# Shaping a minibinder against MobC

The target is the mobilization protein MobC from Leeuwenhoekiella.

Target sequence: MEKKARIELRISPFEKDVIKANARELNLSVSDYLIRCGMRKHLPKPLSSEELEAWMMLKEYTTNFKRISNYIKNKSPGLDQEIKKVIEEMNIDLKRIRNGQSS

Starting binder sequence: MSRRREERFDNPEEARILREAERRLAAARRARRAGGEGGSEADEEERILAQIERQLRPLLAVERGEVDSPLARILRDQREVNARLLERILDELA

The two are predicted to dock like this:
């Protein structure tokens, strides 16, 4: 992959030493280590226990509605369209909560 | 650890819909045990009813009036929408 972009970071000497050690344990350069960490979607976010439970509840709601949608679509297509709209709205909210952005 | 929660809803509409879902789920399970001939359609309806019941059980910590969090407001508003939608789904299954 061609690398054409740059990211600059300011960190403490302690943070630099820790990051270097972690990269060395994995036989990675510091740059490759940081890229892998940043490319992972599962980096933990500091959500409160209440926020995490709410996020998990919304996620479960989308899963349950998808199953209901599959069952309902042949019985009531109009109601199924409403279910799909609600799933999409919840998916948007889930992404905003996970990313911590208001865009 | 158990995910079972005994909770009182401050939202009486959700509680009413939950009780109806519980009632229909119990009836579907009784009919399945008695007849055994409902086929795959009755089995799927029982599964859908169980999922409706499970979705209507909110997390207790979120309901304790901690509404100053932006996330708690989003969840509360979404639960109101979901409860109305679940009621319409229950009516379709009737």
């Amino acid at each position: 992959m061609e690398k054409k972009a740059r990211i600059e970071l300011r960190i403490s000497p302690f943070e630099k030493d820790v990051i270097k050690a972690n990269a060395r344990e994995l036989n990675l350069s510091v740059s490759d280590y940081l890229i892998r960490c940043g490319m992972r979607k599962h980096l933990p976010k500091p959500l409160s226990s209440e926020e995490l439970e709410a996020w998990m509840m919304l996620k479960e709601y989308t899963t349950n509605f998808k199953r209901i949608s599959n069952y309902i679509k042949n019985k009531s297509p109009g109601l199924d369209q409403e279910i799909k709209k609600v799933i999409e709205e919840m998916n948007i909210d889930l992404k905003r909560i996970r990313n911590g952005q208001s865009s | 650890m158990s995910r079972r929660r005994e909770e009182r809803f401050d939202n009486p509409e959700e509680a009413r819909i939950l009780r109806e879902a519980e009632r229909r789920l119990a009836a579907a399970r009784r009919a399945r045990r008695a007849g055994g001939e409902g086929g795959s359609e009755a089995d799927e309806e029982e599964r859908i009813l169980a999922q409706i019941e499970r979705q209507l059980r909110p997390l207790l910590a979120v309901e304790r009036g901690e509404v100053d969090s932006p996330l708690a407001r989003i969840l509360r508003d979404q639960r109101e929408v979901n409860a109305r939608l679940l009621e319409r789904i229950l009516d379709e299954l009737a």

All structures and binding effects described here are predicted by computation, and none has been measured.

## The surface around target F65 and Y71

Round 1 makes the binder replacements E45I and L85Y, and predicted affinity decreases sharply. In the parent, the best design so far, E45 only grazes target Y71, while L85 nestles against target F65, I83 and V86. The variant cannot be placed reliably, so its contacts offer no explanation.

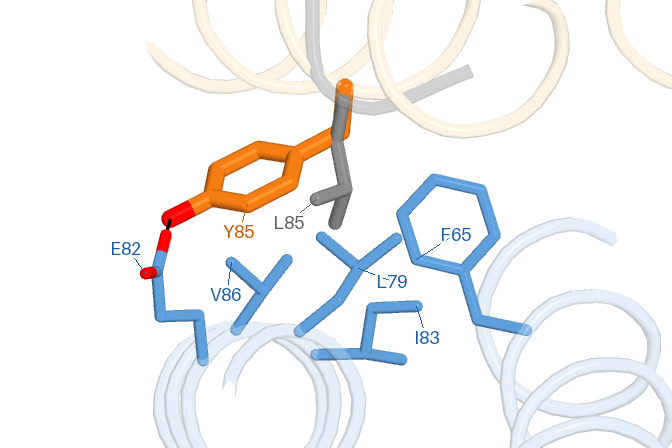
L85Y, with the old side chain in gray, the new in orange, and target F65, L79, E82, I83 and V86 in blue. The close-ups each come from a single predicted structure, whose polar contacts are dashed; only those that persist from model to model count as bonds in the text.

Round 2 pairs Q55L with L85Y and ranks lower than the parent. Binder L55 keeps the contacts with target Y61 and F65. Y85 hydrogen-bonds to target E82 but leaves F65 and I83, and binder I89 loses target L79. Tyrosine may fit this hydrophobic patch less well than leucine.

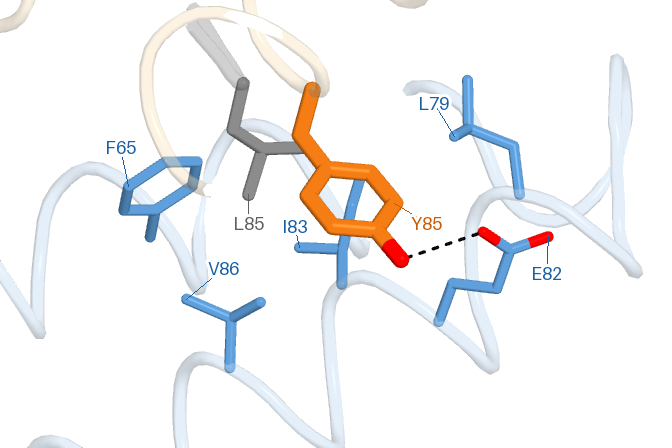
L85Y among target F65, L79, E82, I83 and V86.

In round 3, E44T and E66A leave predicted affinity about the same, and the parent stays. Threonine rests on target Y71 as glutamate did, and binder loop position 66 has no lasting partner either way. Neither charge seems essential.

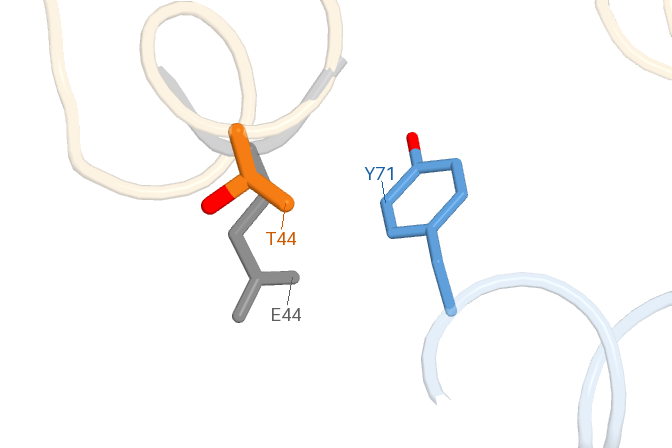
E44T beside target Y71.

Round 4 combines R3K, I52F, L85N and L86Q, for a large predicted loss. The parent's L85 and L86 both lie against target F65, whereas I52 only brushes target I68 and R3 makes no stable contact. Polar amides plausibly cover that ring poorly, but there is no trustworthy complex to confirm it.

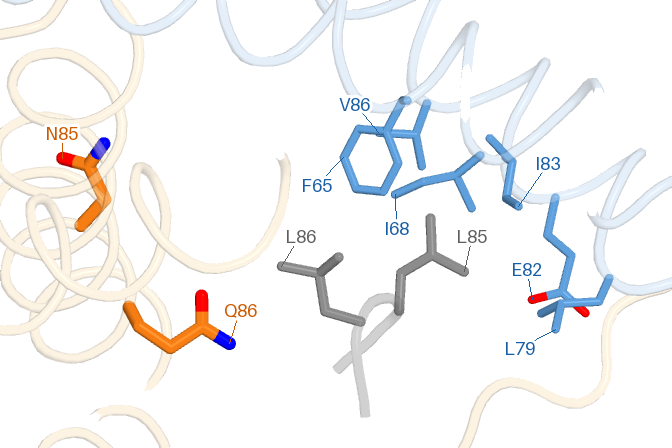
L85N and L86Q overlaid on the parent's pose, near target F65, I83 and V86.

## The target helix from A54 to Y71, and its flanks

With R30A and L59A in round 5, predicted affinity increases, and both are carried forward. Binder position 30 stays off the interface, and A59 lightly touches target M57 and Y61, where leucine had no steady contact. The contacts do not explain the gain, especially as binder E41 loses its salt bridge to target K75 and binder I74 loses its packing against target D93.

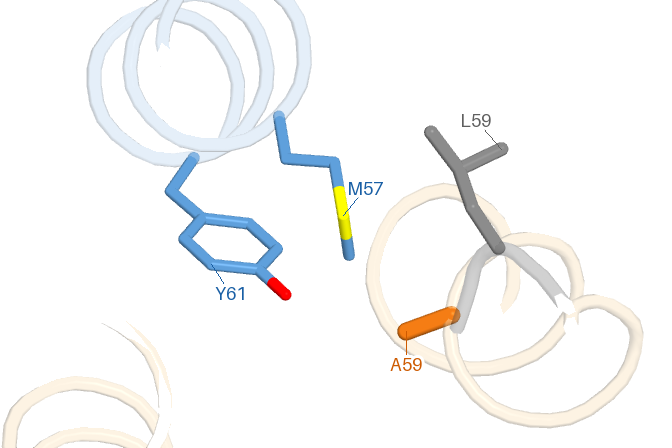
L59A near target M57 and Y61, with the old binder superimposed on the new pose.

Round 6 tries Q55E and L86I, and the predicted effect is negative. Both new side chains still meet target F65, and E55 also keeps target Y61 and hydrogen-bonds to target N64. The cost may lie in burying a carboxylate beside aromatic rings, or in putting a beta-branched residue in a helix.

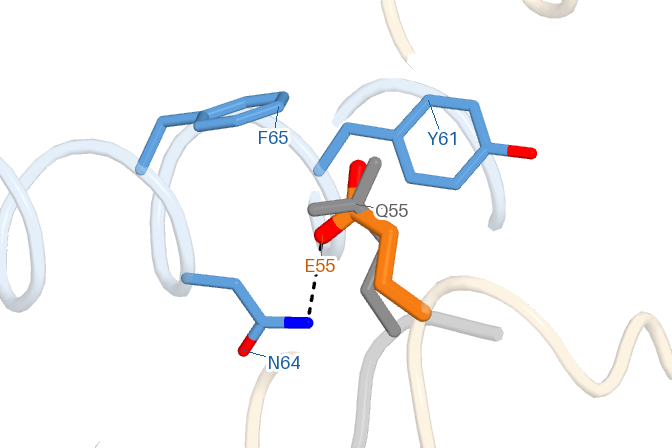
Q55E with target Y61, N64 and F65.

Round 7, with E45L, L75A and V81R, ranks far lower. Binder L45 gains target Y71 and R81 forms a salt bridge with target E89, while A75 keeps target A54 but loses L58. The binder shifts, separating its I48, Q51 and L86 from target Y71, R67 and F65 respectively. The new contacts apparently fail to repay those lost.

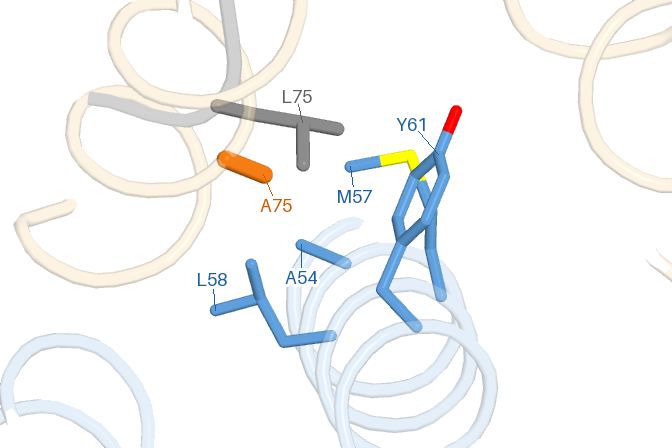
L75A near target A54, M57, L58 and Y61.

Round 8 introduces P70L, I74L, R79K and E92D, all in the binder's third helix, and the predicted loss is large. In the parent, R79 leans on target Y61 and E92 on target I72 and S76. Aspartate may be too short, or P70 may help start the helix, but without a dependable pose these are guesses.

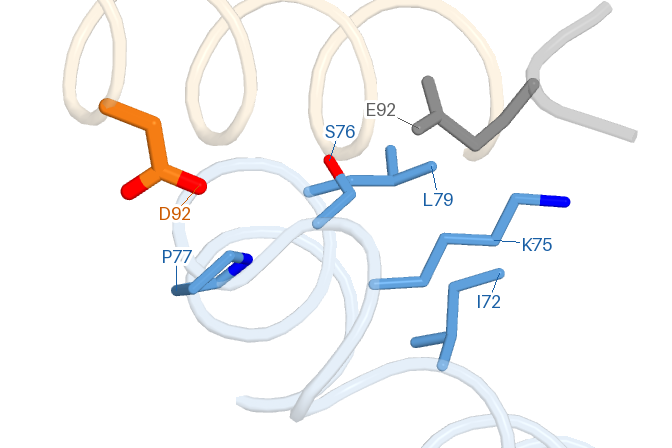
E92D overlaid on the parent's pose, near target I72, K75, S76 and L79.

In round 9, I52R and Q55T make predicted affinity decrease steeply. Binder Q55 lay against target Y61, N64 and F65, but threonine meets target M57 instead, and R52 only skims target Y61. As the binder moves, its I48 and Q51 lose target Y71 and R67. Threonine may be too short for this site, though the new arginine could also drive the shift.

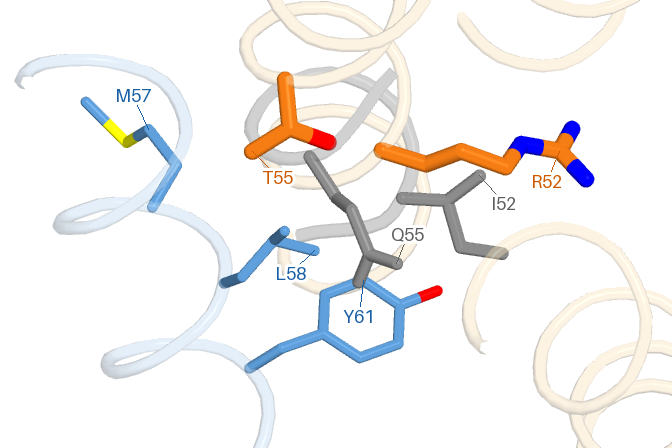
Q55T and I52R near target M57, L58 and Y61, with the old binder superimposed on the new pose.

Round 10 brings R47A, Q51I, Q55F and R88A and ranks level with the parent, which is retained. Binder F55 keeps the same partners, and position 47 has none. I51 trades a hydrogen bond to target R67 for wider packing, and A88 gives up the salt bridge to target E82. Either those polar links matter little or added packing offsets their loss.

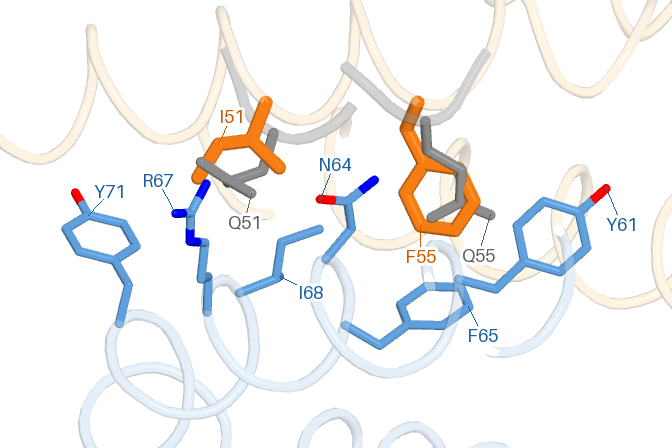
Q55F and Q51I along target Y61, N64, F65, R67 and I68.

## The patches around target I97 and V86

Round 11 makes Q55M, L71K, L75A and R88K, a predicted gain that becomes the new parent. Binder K71 keeps leucine's contacts with target E51 and I97, reaches target G100 and hydrogen-bonds to the I97 backbone. Lysine may suit this spot because it offers both a nonpolar stem and a polar tip.

M55, A75 and K88 keep their predecessors' partners, and binder E41 regains target K75, so no single replacement can take the credit. L75A, also present in round 7, is evidently tolerable here.

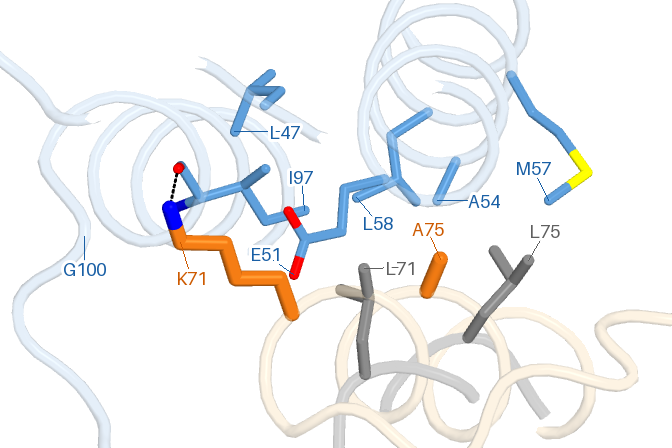
L71K and L75A with target E51, A54, L58, I97 and G100.

For round 12, V67P, A75L, L85Q and K88R have a negative predicted effect. Proline drops the binder loop's contact with target E50, and R88 keeps its salt bridge but loses target L79. Binder L75 and Q85 touch the same residues as before, although a polar amide probably suits target F65, I83 and V86 less well than leucine.

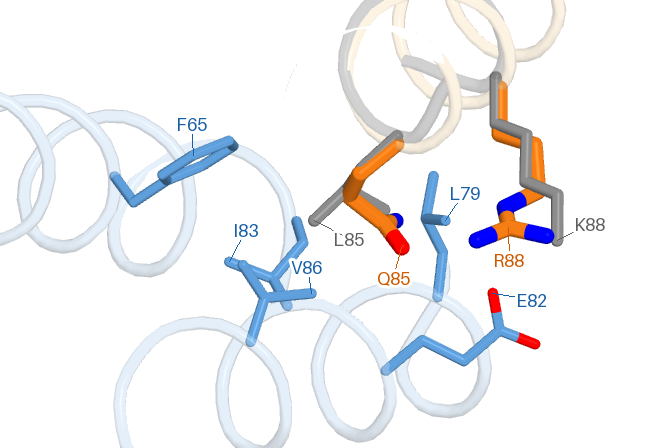
L85Q and K88R against target F65, L79, E82, I83 and V86.

Round 13, carrying R4A, P58S and D77R, ranks higher, and all three pass into the parent. Only S58 approaches the target, grazing its M57 and E60, while binder A59 settles against target M57 and binder V81 against target V86. Removing a proline may make the second helix more regular, though that replacement is never tested alone.

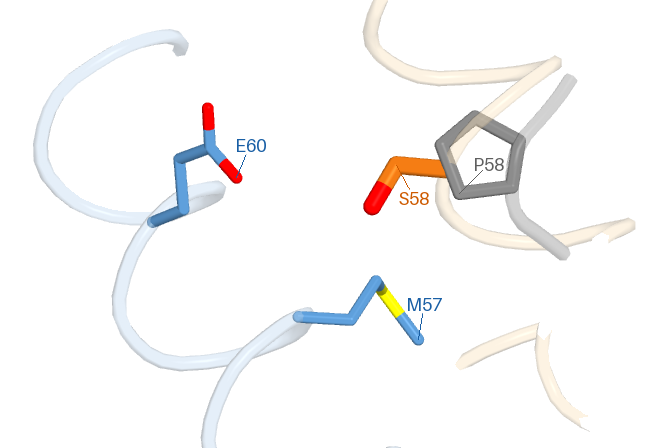
P58S near target M57 and E60, with the old binder superimposed on the new pose.

## The edges at target Y71, E89 and E51

Round 14 tests N11P, E45L and V81R, and predicted affinity decreases. Binder position 11 stays out of contact, L45 meets target I68 and Y71, and R81 pairs with target E89. As in round 7, which shares those two replacements, the pose moves and binder I48 loses target Y71. One or both may pull the binder out of register.

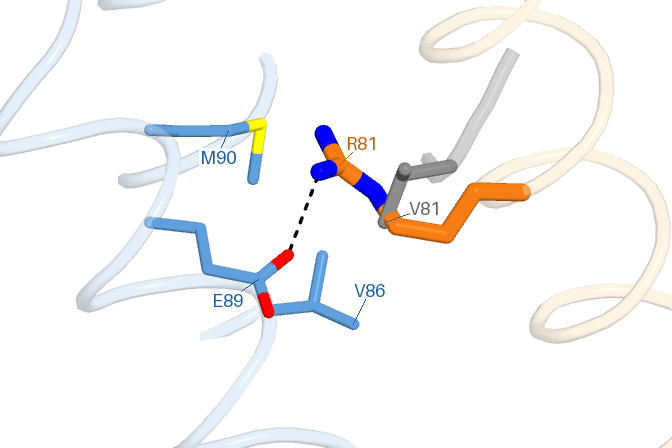
V81R beside target V86, E89 and M90.

In round 15, E41F, E45V, L86V and L93V give a large predicted loss. In the parent, E41 pairs with target K75, L86 covers target Y61 and F65, and L93 meets target Y71. The variant's placement is uncertain, but phenylalanine cannot form the salt bridge, and valine has less reach and a lower helix propensity than leucine.

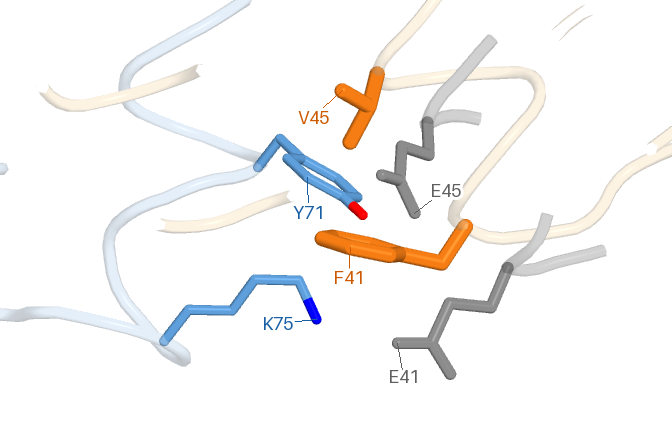
E41F and E45V overlaid on the parent's pose, near target Y71 and K75.

Round 16 makes E44R, V62P, K71L and L85I, with a strongly negative predicted effect. Binder R44 still touches target Y71, but P62 lets go of target E53 and A54. L71 loses the hydrogen bond to target I97, and I85 exchanges target V86 for E82. These separate losses may add up.

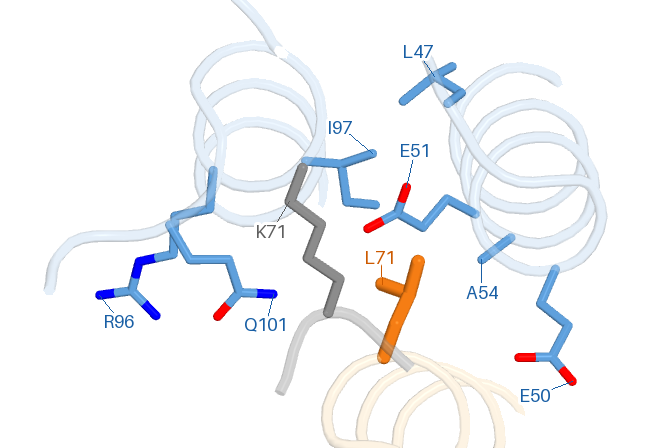
K71L among target L47, E51, A54 and I97.

With Q51I, K71L and V81R, round 17 ranks lower. Binder I51 packs more widely but forfeits hydrogen bonds to target N64 and R67, and L71 loses target L47, G100 and the bond to the I97 backbone. R81 again forms a salt bridge to target E89, apparently without making up the difference.

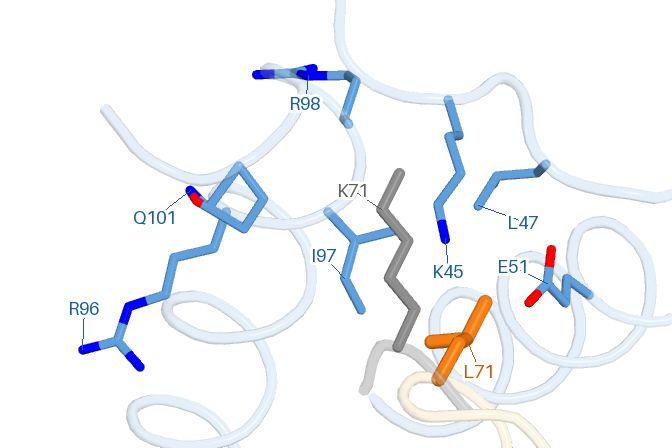
K71L near target L47, E51, R96 and I97.

## The interface as a whole

The best design comes from round 13 and ranks far higher than the start in predicted affinity. It carries R4A, R30A, Q55M, P58S, L59A, L71K, L75A, D77R and R88K, and its interface is modelled with confidence.

Final binder sequence: MSRAREERFDNPEEARILREAERRLAAARAARRAGGEGGSEADEEERILAQIERMLRSALAVERGEVDSPKARIARRQREVNARLLEKILDELA

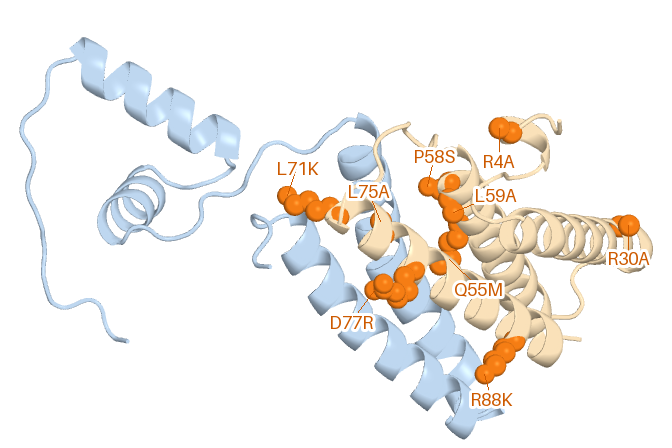
The final complex, with the target in pale blue, the binder in pale orange and the side chains that differ from the start as orange spheres.

The predictions favor a hydrophobic core in which binder I48, L85, L86, I89 and L93 cover target Y61, F65, I68, Y71, I83 and V86. Leucine looks best at 85 and 86, since every variant altering either ranks lower, although replacements always come in groups. Binder position 55 appears to want an uncharged side chain long enough to span target Y61, N64 and F65, such as methionine.

Around the core, they favor polar side chains with reach: binder K71 at the backbone of target I97, binder Q51 at target N64 and R67, and binder E41 and K88 opposite target K75 and E82. The links from 41, 51 and 88 can be lost without a net penalty in some combinations. Small residues seem to suit binder positions 58 and 59, next to target M57.

The predictions argue against hydrophobic residues at binder position 45, arginine at 81, glutamate or threonine at 55, and proline at 58, 62 or 67. Above all, they disfavor new contacts at the edge that come with a shift of the binder on the target.